Scientist: The target is the RsbT antagonist protein RsbS, from bacteria.

Target sequence: MLIDISSLSMVDSFIGRMLANISSMSRILDAETVVVGMQPAVAITLVELGLEMKGVKTALNVDKGMELLAASINQQEPPL

Starting minibinder: SDALVDQFLEIINGGGPDDFYAHVERHIARIPDEQLRQLARLFFYAVRSHLKAIHNSRGKFSEDEKREIVEELVSLINEFAAYIEARLQ

Predicted starting complex, target first:
């Protein structure tokens, strides 16, 4: 899943928590998530809020995010 | 009342009506603030992507596990709707 947040110039604590919850759901579903277009001010705010998006990669733009997503995809079925 | 959980469960099991997504998109398009409208589109894209991932899981999840994931999605939607209402002044 590729999430483009380039239109977000700032985030409050609610939006930061929402992004963290979305990434947690992606991990449960074994879905790879790449966030693109994160402005520096948004990244700083997420760190200051103590929000971790475990299993989420970041990239500069959609093209780079698509490269990360393609490289990270393993067609592995889970064990029985 | 709001049977959103049941509607999402129908969607992930392949039985839900496709016009539900179009209905939500029309409501999003009516949000007057451009920043909030783009945020709502981003959030709804994430919701649809998660519903599709559950649908494609091919039995990875029990019906109880599917319900738990759907209930979390609905809780986030309700919180997001309240956030949007508060910011429309």
């Amino acid at each position: 899943m590729l999430i483009d947040i380039s239109s977000l110039s700032m985030v409050d604590s609610f939006i930061g928590r929402m992004l963290a919850n979305i990434s947690s759901m992606s991990r449960i579903l074994d879905a790879e998530t790449v966030v693109v277009g994160m402005q520096p001010a948004v990244a700083i705010t997420l760190v200051e809020l103590g929000l971790e998006m475990k299993g989420v990669k970041t990239a500069l733009n959609v093209d780079k995010g698509m490269e990360l997503l393609a490289a990270s995809i393993n067609q592995q079925e889970p064990p029985l | 009342s709001d049977a959103l959980v049941d509607q999402f469960l129908e969607i992930i099991n392949g039985g839900g009506p496709d016009d539900f997504y179009a209905h939500v998109e029309r409501h999003i398009a009516r949000i007057p603030d451009e920043q909030l409208r783009q945020l709502a589109r981003l959030f709804f894209y994430a919701v649809r992507s998660h519903l599709k991932a559950i649908h494609n899981s091919r039995g990875k999840f029990s019906e109880d596990e599917k319900r738990e994931i759907v209930e979390e999605l609905v809780s986030l939607i309700n919180e997001f709707a309240a956030y949007i209402e508060a910011r429309l002044q």

Every structure and binding outcome here is predicted by computation, not measured.

Does F61K make the binder less effective at binding the target?

Colleague: No, it's predicted to be about equally effective. F61, in a binder loop, rests against target L29, while lysine only grazes I28 and L29. Binder Q38 picks up target S7, perhaps compensating. We keep the starting design.

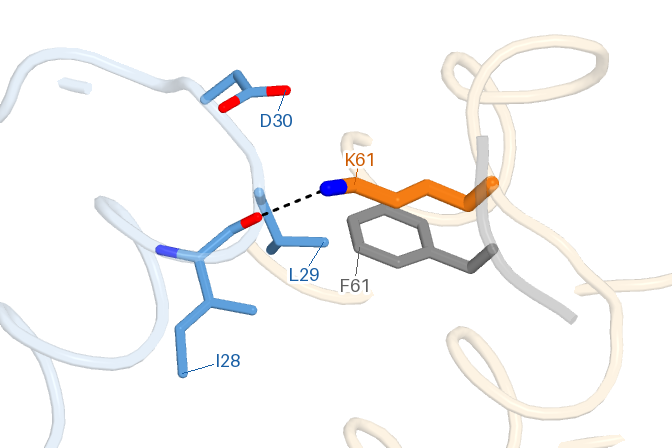
F61K beside target I28, L29 and D30, with the old side chain gray, the new one orange and target residues blue. Throughout, dashed lines are the polar contacts of just the one model drawn; the text counts only contacts that most of the models share.

Scientist: Would switching to Y45M+E79V improve our hit?

Colleague: No, it's a predicted setback. Y45 in the binder's helix 3 lies against target M1, and E79 in helix 4 against target F14. Both replacements are hydrophobic, but the mutant has no reliable docked structure to show which is responsible.

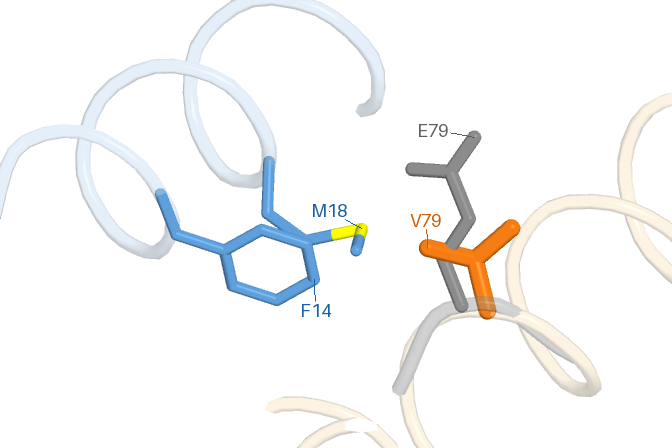
E79V near target F14 and M18.

Scientist: What does L42T+F80D do to complex formation?

Colleague: It's predicted to be disfavoured. Binder L42 contacts target I3, and binder F80 covers target F14 and M18. The mutant can't be placed with confidence, but smaller polar residues, especially charged aspartate, plausibly suit these greasy surfaces poorly.

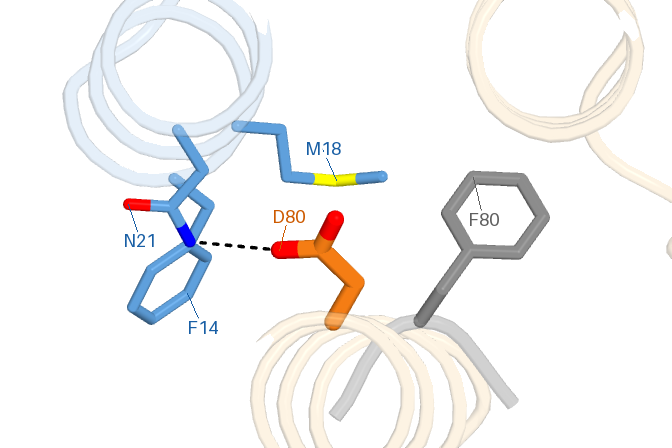
F80D near target F14, M18 and N21.

Scientist: Is L42F+I54V neutral for binding?

Colleague: No, it's predicted to be detrimental. Both stay hydrophobic, but a ring might crowd the space by target I3, and valine might reach target L29 less well than isoleucine. With the binding arrangement uncertain, these are guesses.

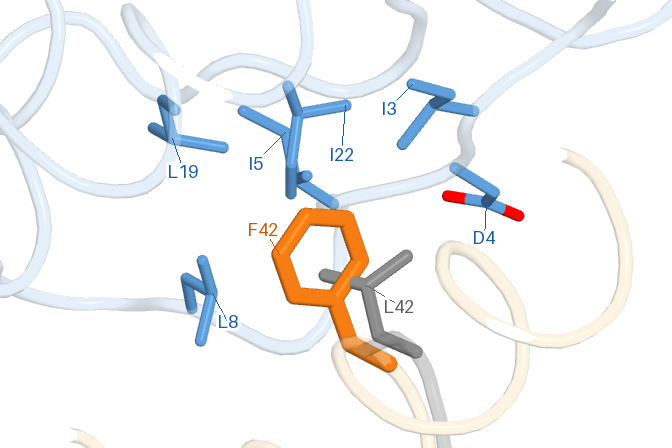
L42F among target I3, I5, L8 and I22.

Scientist: How would you characterise H50Y?

Colleague: Impaired binding is expected. H50, in binder helix 3, touches target M1, M25 and L29, and hydrogen-bonds to S26 and the backbones of I22 and S26. No dependable pose emerges for tyrosine, which is probably too large to reproduce that polar fit.

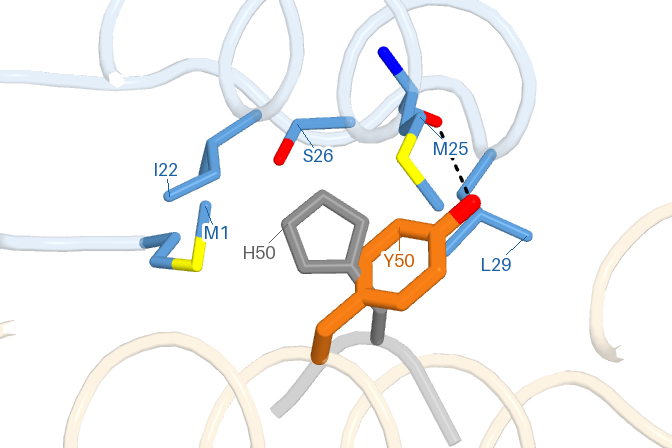
H50Y among target M1, I22, M25, S26 and L29.

Scientist: Is Y83F+R87M worse than the best design so far?

Colleague: Yes, it's predicted to be worse. In binder helix 4, Y83 hydrogen-bonds to target D12 and sits against F14 and I15, while R87 just brushes D12. The mutant's placement is unresolved, but removing both hydroxyl and positive charge may deprive that aspartate of partners.

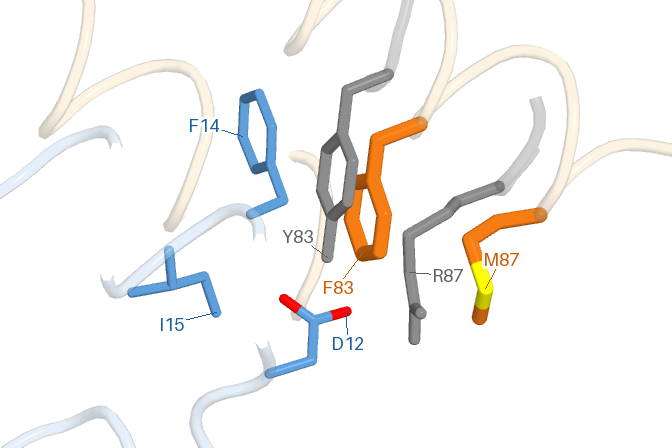
Y83F+R87M near target D12, F14 and I15.

Scientist: Does L39N+S49Y make the binder less effective?

Colleague: Yes, according to the prediction. In binder helix 3, L39 nestles against target L8 and I15, and S49 touches target M1. Asparagine seems a poor match for that oily patch, but without a trustworthy complex I can't separate its effect from tyrosine's.

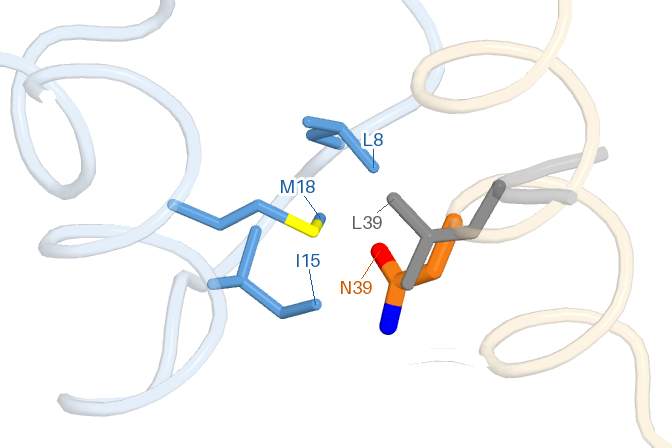
L39N near target L8, I15 and M18.

Scientist: Would switching to S49W improve our hit?

Colleague: Yes, a large predicted improvement, making it the best design so far. Serine reaches only target M1, whereas tryptophan also spans S26 and A31, probably filling unused space. Binder Q35 gains hydrogen bonds to target S9, and binder Q38 meets S7. Those gains apparently outweigh binder L42 leaving target I3 and binder H50 losing some hydrogen bonds.

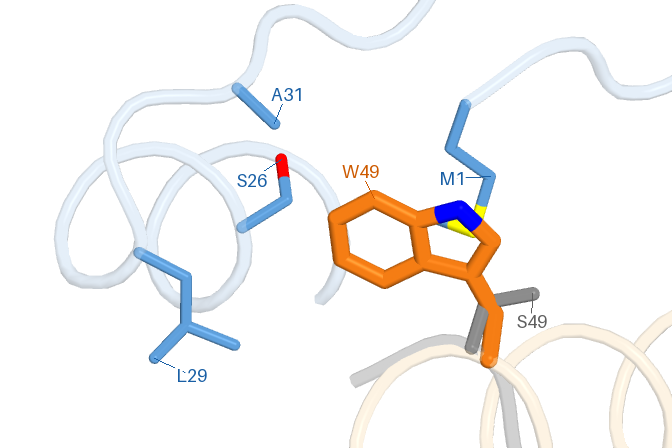
S49W beside target M1, S26, L29 and A31.

Scientist: What does S57R+I69L do to complex formation?

Colleague: It's predicted to be favoured, so both mutations carry forward. S57, in binder helix 3, has no lasting target contact, but arginine lies along target L29 and hydrogen-bonds to its backbone. Position 69 in helix 4 skims the target either way. Binder K60 loses its salt bridge to target D30, while binder H50 regains its bond to the I22 backbone. Arginine's reach may help, though it isn't tested alone.

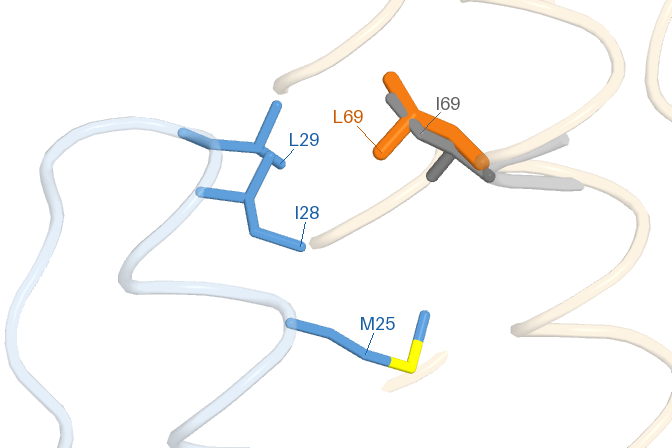
I69L near target M25, I28 and L29.

Scientist: Is L73A+F80H neutral?

Colleague: No, it's predicted to be strongly detrimental. In binder helix 4, alanine nearly loses leucine's contact with target M25. Histidine still meets target M18 but is more polar than phenylalanine. Binder H50 also loses its bonds to the target backbone. Poorer coverage of the methionines is a plausible cause.

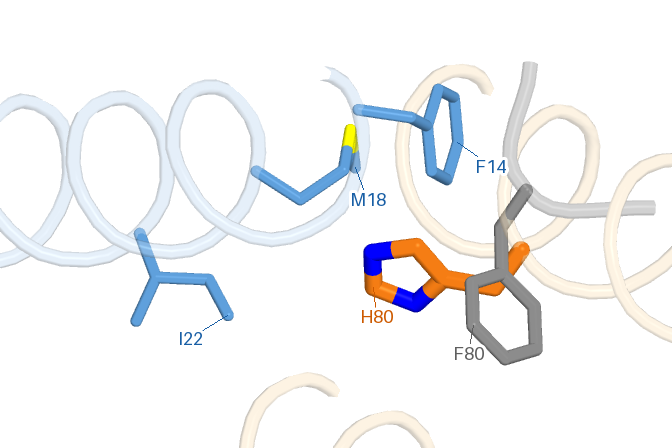
F80H near target F14, M18 and I22.

Scientist: How would you characterise W49F?

Colleague: Greatly impaired binding is predicted. Phenylalanine keeps target M1 and A31 but misses S26, and binder Q35 loses its hydrogen bonds to target S9. The site seems to need tryptophan's breadth, beyond mere aromatic character.

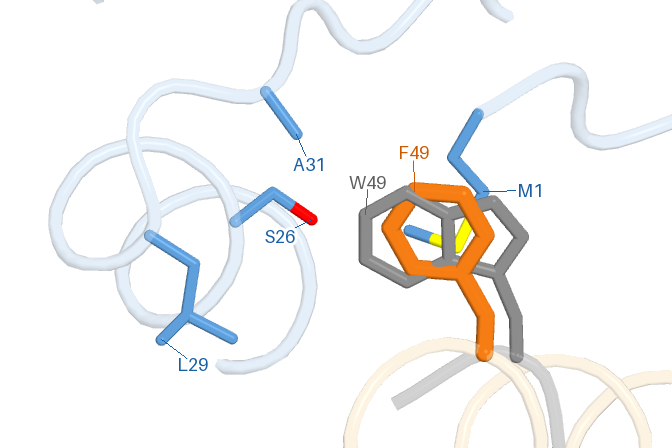
W49F beside target M1, S26, L29 and A31.

Scientist: Is I54V+L69M worse than the best design so far?

Colleague: Yes, it's computed to be worse. Valine retains contact with target L29, and methionine meets L29 more fully than leucine does. Binder H50 trades packing against target S26 for a hydrogen bond. These contacts don't readily explain the decline.

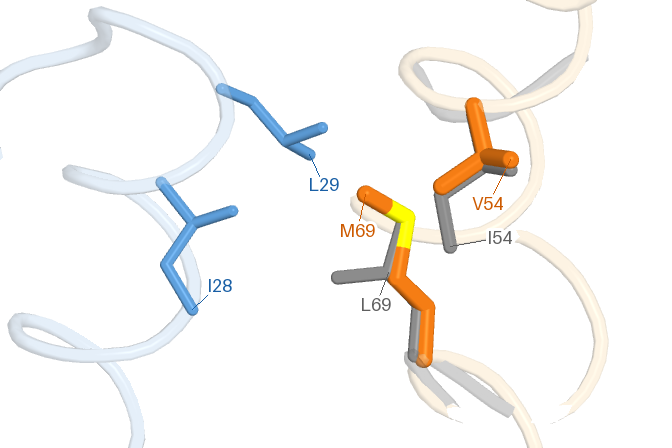
I54V+L69M near target I28 and L29.

Scientist: Does Y45E make the binder less effective?

Colleague: Yes, less effective in the prediction. Tyrosine leans on target M1, whereas glutamate finds no stable partner. A broad ring presumably suits methionine better than a charged group does.

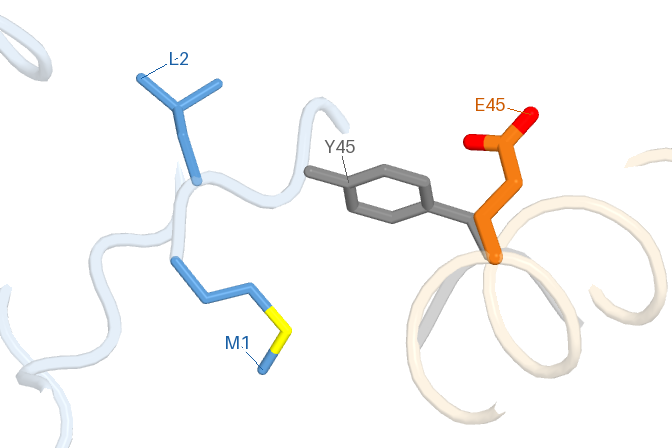
Y45E near target M1 and L2.

Scientist: Would switching to R57S+E72S improve our hit?

Colleague: No, a setback is expected. Serine at 57 gives up the packing and backbone hydrogen bond at target L29, and serine at 72, in helix 4, largely withdraws from target M25. Binder K60 recovers its salt bridge with target D30, but apparently that isn't enough.

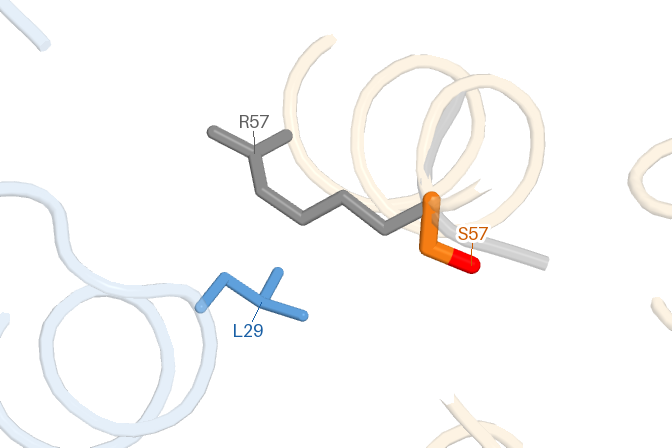
R57S near target L29.

Scientist: What does Q35F+W49Q do to complex formation?

Colleague: It's predicted to be strongly disfavoured. At 35, in binder helix 3, phenylalanine replaces hydrogen bonds to target S7 and S9 with packing against L8 and I15. Glutamine at 49 keeps only target M1. Given W49F, losing tryptophan might suffice, so Q35's own importance remains unclear.

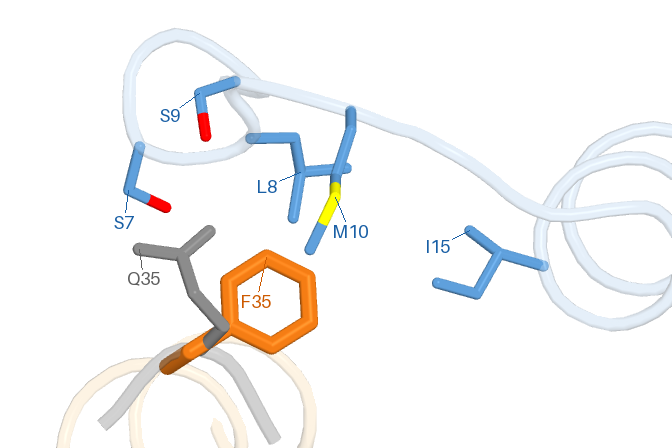
Q35F near target S7, L8, S9 and I15.

Scientist: Is L42I+R87E neutral?

Colleague: No, it's predicted to be beneficial, and both mutations are kept. Isoleucine contacts target I5 and L8, just as leucine does in the best design so far. Binder R87 forms a salt bridge with target D12, whereas glutamate puts a like charge nearby, which should be unfavourable. The contacts don't explain the gain, and neither mutation can be credited alone.

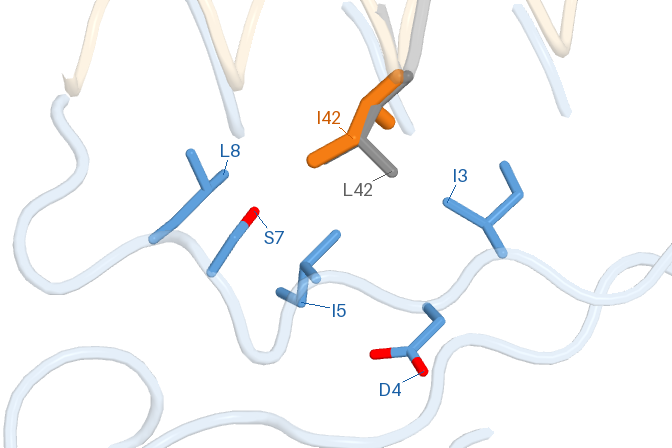
L42I among target I3, I5, S7 and L8.

Scientist: Which design is best overall?

Colleague: The one carrying L42I+S49W+S57R+I69L+R87E. It's predicted to bind far better than the start, with a confidently modelled interface.

Final sequence: SDALVDQFLEIINGGGPDDFYAHVERHIARIPDEQLRQLARIFFYAVRWHLKAIHNRRGKFSEDEKRELVEELVSLINEFAAYIEAELQ

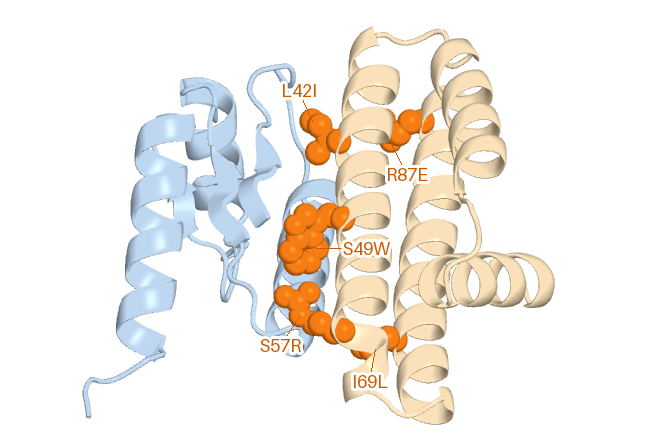
The final complex, with the target pale blue, the binder pale orange and side chains that differ from the start as orange spheres.

Scientist: What does this target want from a binder?

Colleague: The predictions favour a mostly hydrophobic face on helices 3 and 4, with well-placed hydrogen bonds. Single mutations give the clearest evidence: tryptophan at binder 49 across target M1, S26 and A31, histidine at 50 by the target's S26 backbone, and tyrosine at 45 against target M1.

Paired mutations suggest, less firmly, aliphatic side chains at binder 39 and 42 for target I5, L8 and I15, isoleucine at 54 for L29, leucine at 73 for M25, and phenylalanine at 80 for F14 and M18. Binder Q35, R57 and Y83 supply hydrogen bonds to target S9, the L29 backbone and D12, respectively.

The predictions argue against shrinking W49, putting tyrosine at 50, or placing polar residues against the hydrophobic patches. They give little reason to chase salt bridges, since designs improve even as those to target D30 or D12 disappear.